# Antibody swaps against an acyl carrier protein

The target is an acyl carrier protein from Pseudoalteromonas.

Target sequence: MSVDRGNLTMLFVDTLKINDADLNKSFSESGGNSVLAMKFILRAKKESGLEIPMEWLFNNKPISQLIDDIHDLSL

Starting antibody Fv, numbered sequentially along each chain: VH: EVQLVESGGGLVQPGGSLRLSCAASGFRFDKFAMNWVRQAPGKGLEWVGFISSERNGGTTEYSTSVKGRFTISRDNSKNTLYLQMNSLRAEDTAVYYCARAGLAFAFDFWGQGTLVTVSS VL: DIQMTQSPSSLSASVGDRVTITCRASSSVIFLHWYQQKPGKAPKLLIYDASNLESGVPSRFSGSGSGTDYTLTISSLQPEDFATYYCQQYRDNTYTFGQGTKLEIK

The predicted pose of the binder on its target:
């Protein structure tokens, strides 16, 4: 998977199994839990080689901010 | 390729102080929570404390056995984790490990350990 | 504080045996992990969140459990599996290790 913001958005949508993502909501507010967080991180590692810290998915920051932070991690 | 290397252990008298270092390489150190774990000779593992990433506020938590005496800090520009140990006691004698928190906050990488001996 | 009790504290077994180690928490935990430690070495992560094998860990290792009761199973013991095993709980930014289970060759 490329590390562009569109692909990151789709990875969140696929992981959370929602029809559209409110990018202003946090991972947990969008239905995320520890199992889904681990699936997201493992899939990102497999598809792009990124090592996303677990604690990033357990703060109250919006998914839009998470996408920016993950994109910056890839640079 | 992830490496954690502890240093700074040695012999110290009761009531003394010592600072341990953990040099990190092979990962984005500044993005991860880090931990200290100790093991007294012939005994089991004991969690000492943790420090969060800067992004999560750089907050710390300590085991009750060391709270008020030990301080965890980090220097992200040097990729280095620190443990400042004050008011040392004989029961603080142990090998001290640093560890990275990975998936489910499990410790996926550990250093080799550094021995601290508190003895008169 | 959550207390973790492993059983047994030590055991002797032969190559090829099935071995089960249990870990009991004094109250519910969020994550439960298993580590292996050989003499003079740092611990090594085996299993995270009860049942997920860490990369490079042989499939003869498995974990199960929830709430307060957890098990680590080695389905067919190998010579390199003689070590001390620790469970570890995580809850609310704090950790507790079990006291360890020493597995010796018979």

Every structure and binding outcome here comes from computation rather than experiment.

## The three heavy-chain loops

What does heavy-chain S53R, in CDR-H2, do to the starting design?

Result: The candidate comes out behind in the prediction. Neither the small serine nor the long, charged arginine yields a reliable placement on the target, so contacts cannot explain the difference.

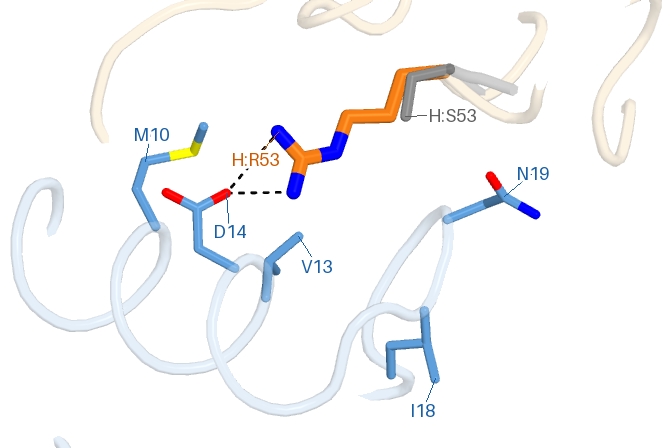
Heavy-chain S53R near target Met10, Val13, Asp14, Ile18 and Asn19, with the old binder laid onto the new pose (old side chain gray, new orange, target blue). Dashes in these pictures mark polar contacts in a single prediction; only those that persist from model to model count as bonds in the text.

How does heavy-chain L103S, in CDR-H3, compare with the start?

Result: It also comes out behind in the prediction. A hydrophobic side chain gives way to a small polar one, but docking is uncertain with both, leaving the cause open. The start remains the best design so far.

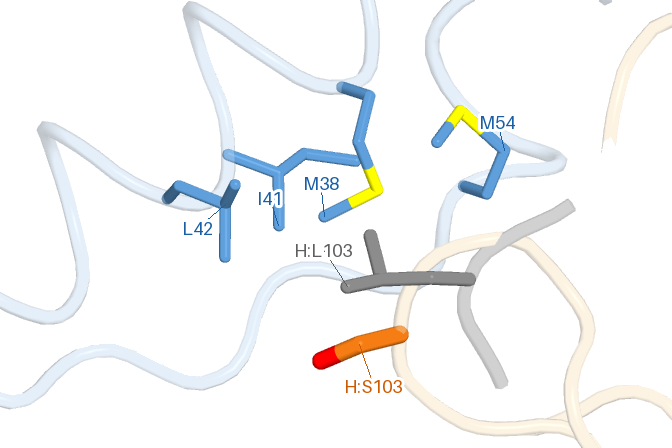
Heavy-chain L103S with target Met38, Ile41, Leu42 and Met54.

What happens with heavy-chain K31L, in CDR-H1?

Result: The prediction puts this candidate ahead, making it the best design so far. The binder now has a credible position, with its Leu31 against target Pro53 and Leu73. These nonpolar partners plausibly suit a hydrocarbon chain, although without a trustworthy earlier pose we cannot say what the lysine was doing.

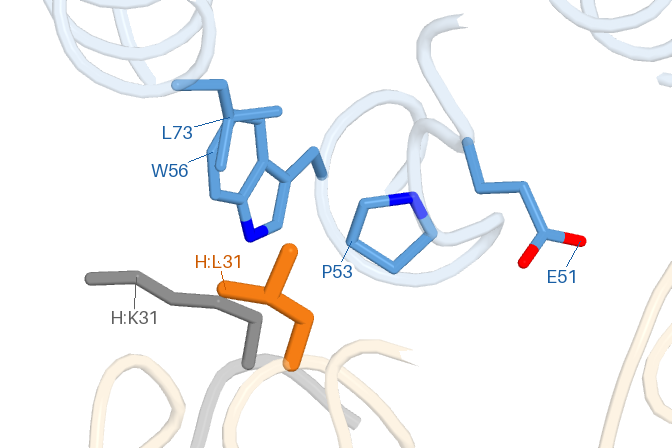
Heavy-chain K31L with target Glu51, Pro53, Trp56 and Leu73.

## CDR-H2 and CDR-H1

How does heavy-chain R55P, in CDR-H2, fare?

Result: This candidate falls behind in the prediction. Heavy-chain Arg55 rests against target Trp56, whereas proline only grazes target Asn59. Heavy-chain Phe105 gains target Phe58, but heavy-chain Phe32 and Arg100 lose their packing and salt bridge with target Glu51, and heavy-chain Leu103 leaves target Leu42. The short, rigid proline probably lacks reach and may shift the whole fit.

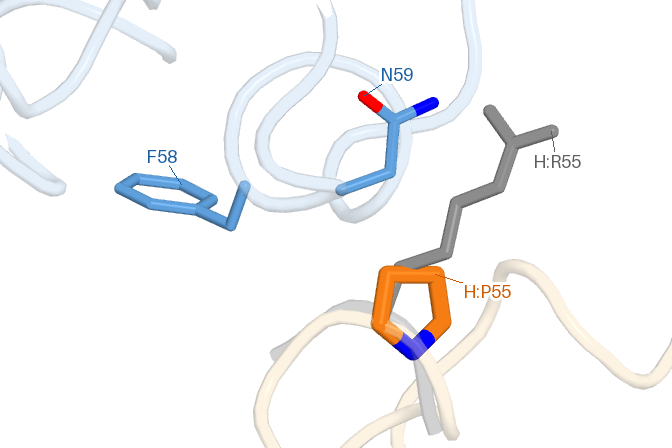
Heavy-chain R55P with target Phe58 and Asn59, the old binder laid onto the new pose.

What follows from heavy-chain F32W + R55Y, in CDR-H1 and CDR-H2?

Result: The pair comes out ahead in the prediction, and both swaps carry forward. Heavy-chain Trp32 meets target Glu51 and Pro53, as phenylalanine did. Heavy-chain Tyr55 keeps target Trp56, adds Lys61, Leu66 and Asp69, and hydrogen bonds to that aspartate. A ring tipped with a hydroxyl seems well matched to this mixed nonpolar and charged patch.

Nearby, heavy-chain Arg28 reaches target Leu73, while heavy-chain Leu31 gains packing and a backbone hydrogen bond with target Trp56. This comparison cannot divide the credit between the swaps.

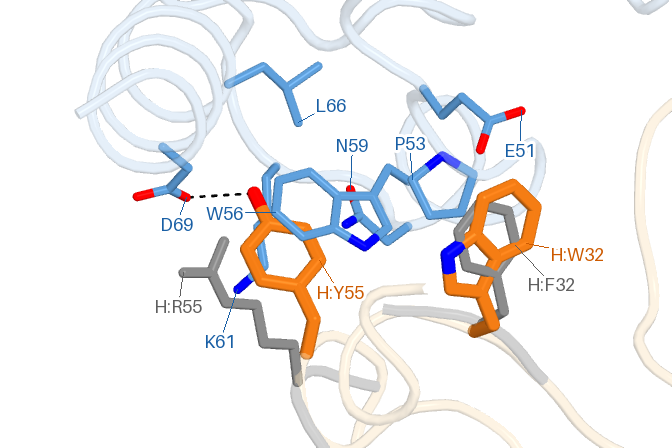
Heavy-chain F32W + R55Y with target Glu51, Pro53, Trp56, Asn59, Lys61, Leu66 and Asp69.

Where does heavy-chain R28Q, in CDR-H1, leave the design?

Result: It lands behind the best design so far in the prediction. Arginine lies against target Leu73 and hydrogen bonds to its backbone, while glutamine makes no lasting contact. Glutamine can donate hydrogen bonds too, so length or positive charge may be what it lacks.

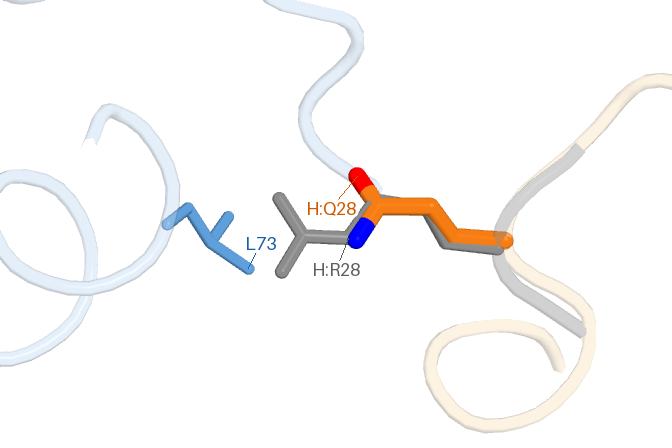
Heavy-chain R28Q with target Leu73.

What is the effect of heavy-chain Y55V?

Result: Valine comes out behind in the prediction. It merely brushes target Asn59 and Lys61, giving up tyrosine's packing and its hydrogen bond to target Asp69. Heavy-chain Leu31 also loses target Leu73 and its backbone bond to Trp56, and heavy-chain Ala33 loses a backbone bond to target Glu55. A small hydrophobic group apparently cannot span this patch, so Tyr55 stays.

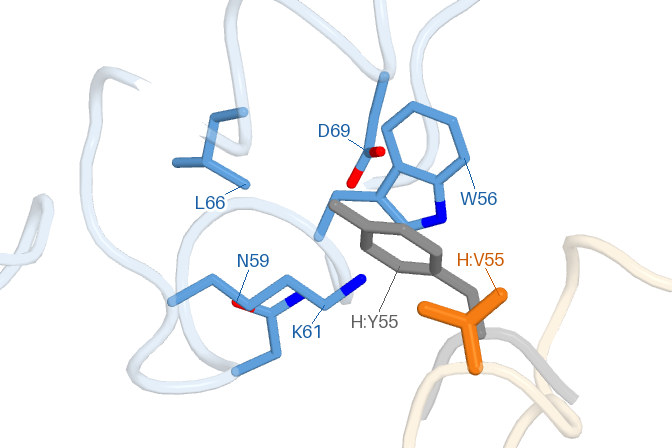
Heavy-chain Y55V with target Trp56, Asn59, Lys61, Leu66 and Asp69.

## CDR-L1 and the heavy-chain loops

How does light-chain F31L, in CDR-L1, change things?

Result: The candidate moves ahead in the prediction and becomes the best design so far. Phenylalanine and leucine both lie against Ser34, in a target helix. Heavy-chain Asn56 gains packing with target Asn59, while heavy-chain Ala33 loses its backbone bond to target Glu55. The smaller side chain may let the binder settle differently, but the contacts give no clear reason.

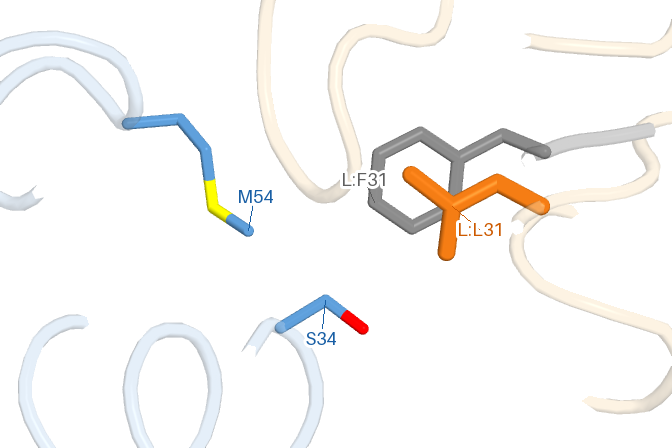
Light-chain F31L with target Ser34 and Met54.

What do heavy-chain R28N + Y55R do together?

Result: They come out far behind in the prediction. Heavy-chain Asn28 loses arginine's hold on target Leu73. Heavy-chain Arg55 keeps target Trp56 and forms a salt bridge with Asp69, but it gives up Leu66 and brings a positive charge close to Lys61. Heavy-chain Leu31's backbone bond to target Trp56 disappears as well. Repulsion and lost contacts may outweigh the salt bridge, though neither swap can be blamed alone.

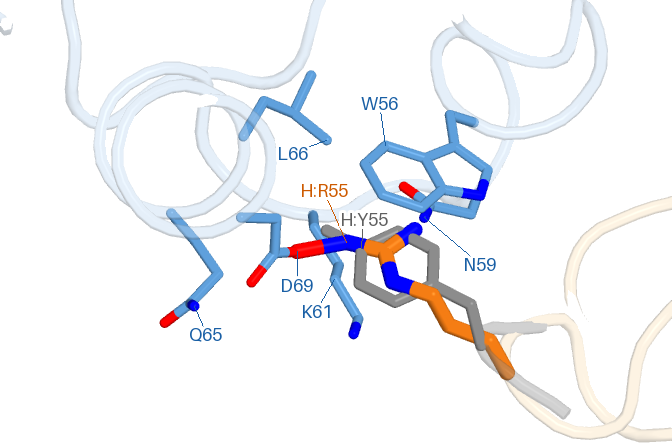
Heavy-chain Y55R, one of this candidate's swaps, with target Trp56, Asn59, Lys61, Gln65, Leu66 and Asp69.

How does heavy-chain A104G, in CDR-H3, compare?

Result: Glycine comes out ahead in the prediction and joins the best design so far. Alanine's methyl group presses on target Met38, whereas glycine only skims Met38 and Met54. Since direct contact decreases, the benefit may lie in relieved crowding or a freer backbone.

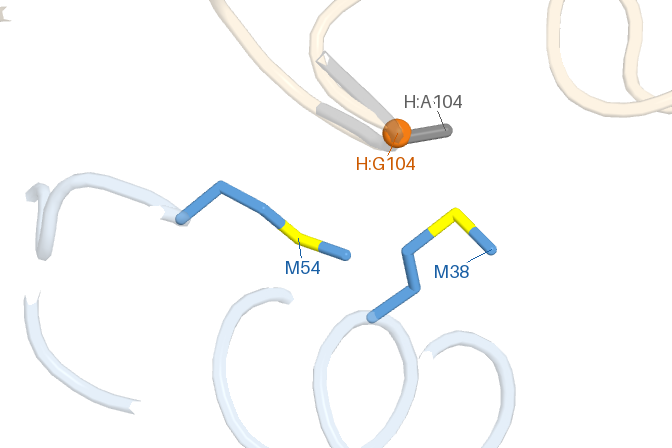
Heavy-chain A104G with target Met38 and Met54.

What happens when heavy-chain W32F restores the starting residue?

Result: The prediction places it behind, so Trp32 stays. Both rings sit against target Pro53, but with phenylalanine, heavy-chain Leu31 loses its backbone bond to target Trp56. That bond first appeared in the candidate that introduced Trp32, suggesting that the larger ring helps position its neighbour.

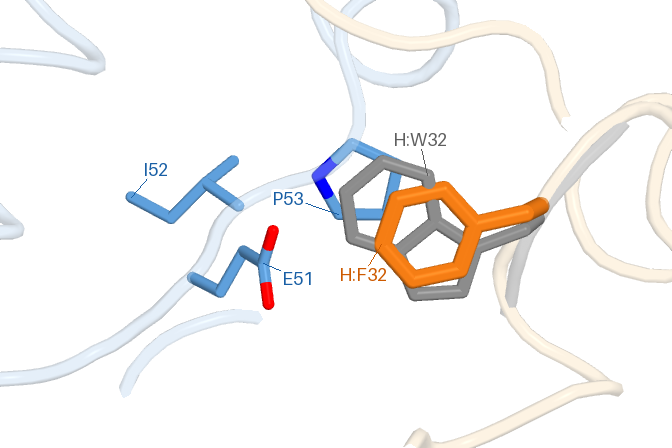
Heavy-chain W32F with target Glu51, Ile52 and Pro53.

How do heavy-chain L31F + G104M fare?

Result: This candidate drops far behind in the prediction. Heavy-chain Phe31 keeps leucine's contacts with target Trp56 and Leu73. Heavy-chain Met104 packs against target Ser34, Met38 and Met54, and heavy-chain Arg100 gains a salt bridge with target Glu51.

However, heavy-chain Phe105 leaves target Phe58, light-chain Leu31 leaves target Ser34, and light-chain Asp49 leaves target Met38. Methionine may be wedging the surfaces apart, although the paired swaps prevent a firm assignment.

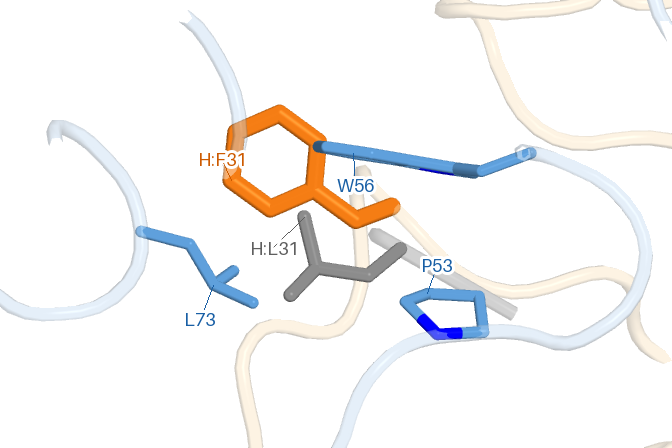
Heavy-chain L31F, one of this candidate's swaps, with target Pro53, Trp56 and Leu73.

## Across the heavy-chain face

What does heavy-chain S52F, in CDR-H2, do?

Result: The candidate comes out about level in the prediction, and the best design so far is unchanged. Serine hardly reaches target Glu55, while phenylalanine packs against it. Heavy-chain Ala33 and Asn56 also gain hydrogen bonds to that glutamate. Covering a charged group with a nonpolar ring may offset the added contacts.

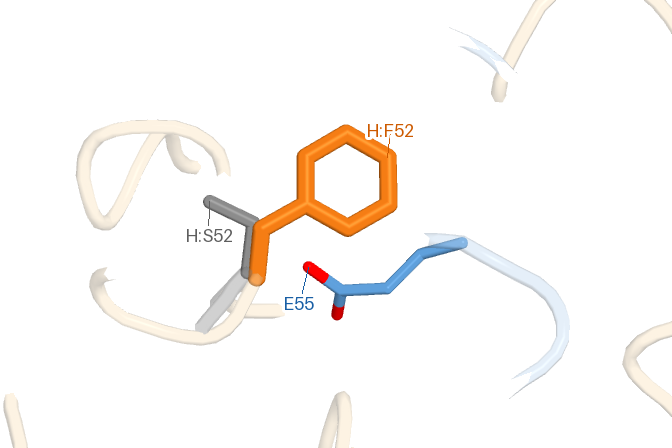
Heavy-chain S52F with target Glu55.

And heavy-chain N56L, in the same loop?

Result: The prediction again shows about a tie, and Asn56 stays. Asparagine packs against target Glu55 and hydrogen bonds to its backbone and to target Asn59. Leucine gives up those bonds but lies against target Glu55, Trp56 and Asn59. Broader packing seems to compensate for the lost polar contacts.

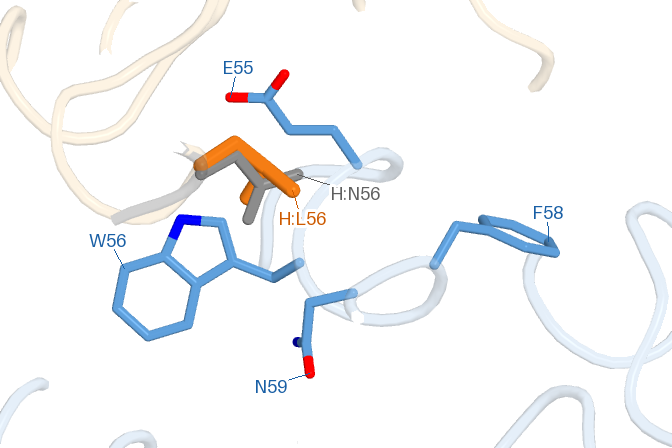
Heavy-chain N56L with target Glu55, Trp56, Phe58 and Asn59.

What happens when heavy-chain L31K restores the starting lysine?

Result: Lysine comes out ahead in the prediction and is kept. It preserves the backbone bond to target Trp56 and the packing with Trp56 and Leu73, presumably using its hydrocarbon stem. Heavy-chain Arg100 gains a salt bridge with target Glu51. Leucine was favored in the starting design, so the preference here appears to depend on the surrounding residues. The contacts do not fully explain the reversal.

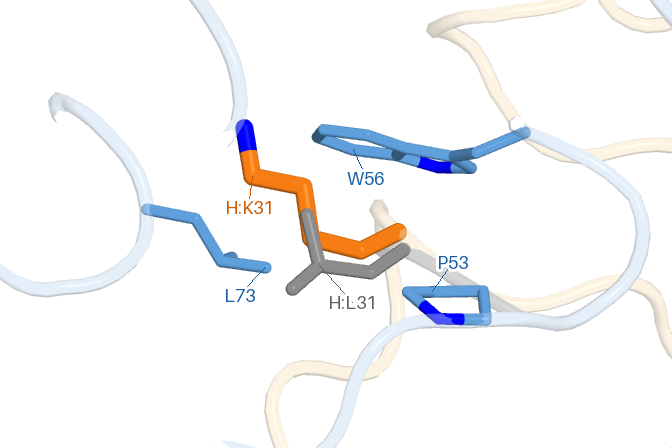
Heavy-chain L31K with target Pro53, Trp56 and Leu73.

How does heavy-chain G104Y fare?

Result: It comes out far behind in the prediction, and Gly104 stays. Glycine sits lightly beside target Met38 and Met54, but with tyrosine the binder has no dependable placement. Together with the alanine and methionine candidates, this suggests there is little room for a side chain.

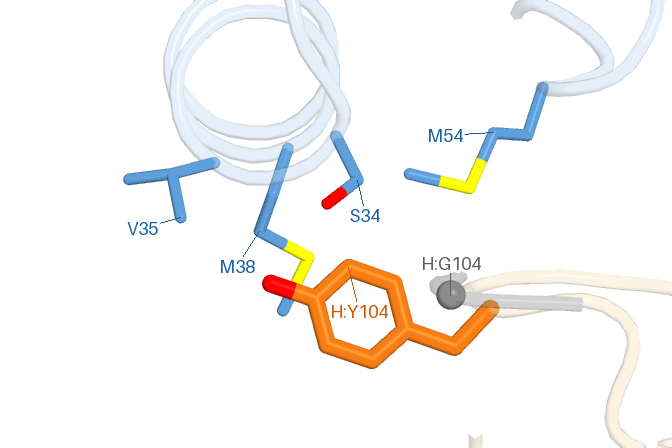
Heavy-chain G104Y with target Ser34, Val35, Met38 and Met54.

## The complete interface

The best design overall carries heavy-chain F32W + R55Y + A104G and light-chain F31L. It comes out far ahead of the start in the prediction, with a confidently modelled interface.

Final sequence: VH: EVQLVESGGGLVQPGGSLRLSCAASGFRFDKWAMNWVRQAPGKGLEWVGFISSEYNGGTTEYSTSVKGRFTISRDNSKNTLYLQMNSLRAEDTAVYYCARAGLGFAFDFWGQGTLVTVSS VL: DIQMTQSPSSLSASVGDRVTITCRASSSVILLHWYQQKPGKAPKLLIYDASNLESGVPSRFSGSGSGTDYTLTISSLQPEDFATYYCQQYRDNTYTFGQGTKLEIK

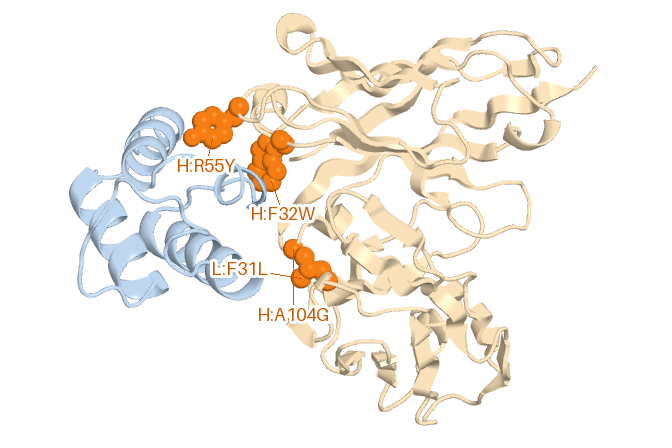
The final complex, with the target pale blue, the binder pale orange and side chains that differ from the start as orange spheres.

The predictions favor tyrosine at heavy-chain 55, spanning target Trp56, Lys61 and Leu66 while hydrogen bonding to Asp69. In CDR-H1, they favor Arg28 reaching the backbone of target Leu73, Lys31 lying along target Trp56 and Leu73, and the large Trp32 ring over target Glu51 and Pro53.

In the modelled CDR-H3, Arg100 pairs with target Glu51, Leu103 covers target Met38, Ile41 and Leu42, and Phe105 meets target Met54, Glu55 and Phe58. Between these hydrophobic residues, position 104 does best as glycine. Light-chain Tyr48 and Asp49 flank target Met38, and leucine is preferred to phenylalanine at light-chain 31, beside target Ser34. Heavy-chain Ser53 and Asn56 hydrogen bond to target Glu55, though heavy-chain 52 and 56 each tolerate a hydrophobic swap.

The predictions argue against bulk at heavy-chain 104, shorter side chains at heavy-chain 28 and 55, and probably a positive charge beside target Lys61. Added contacts can be cancelled or outweighed when a swap displaces its neighbours.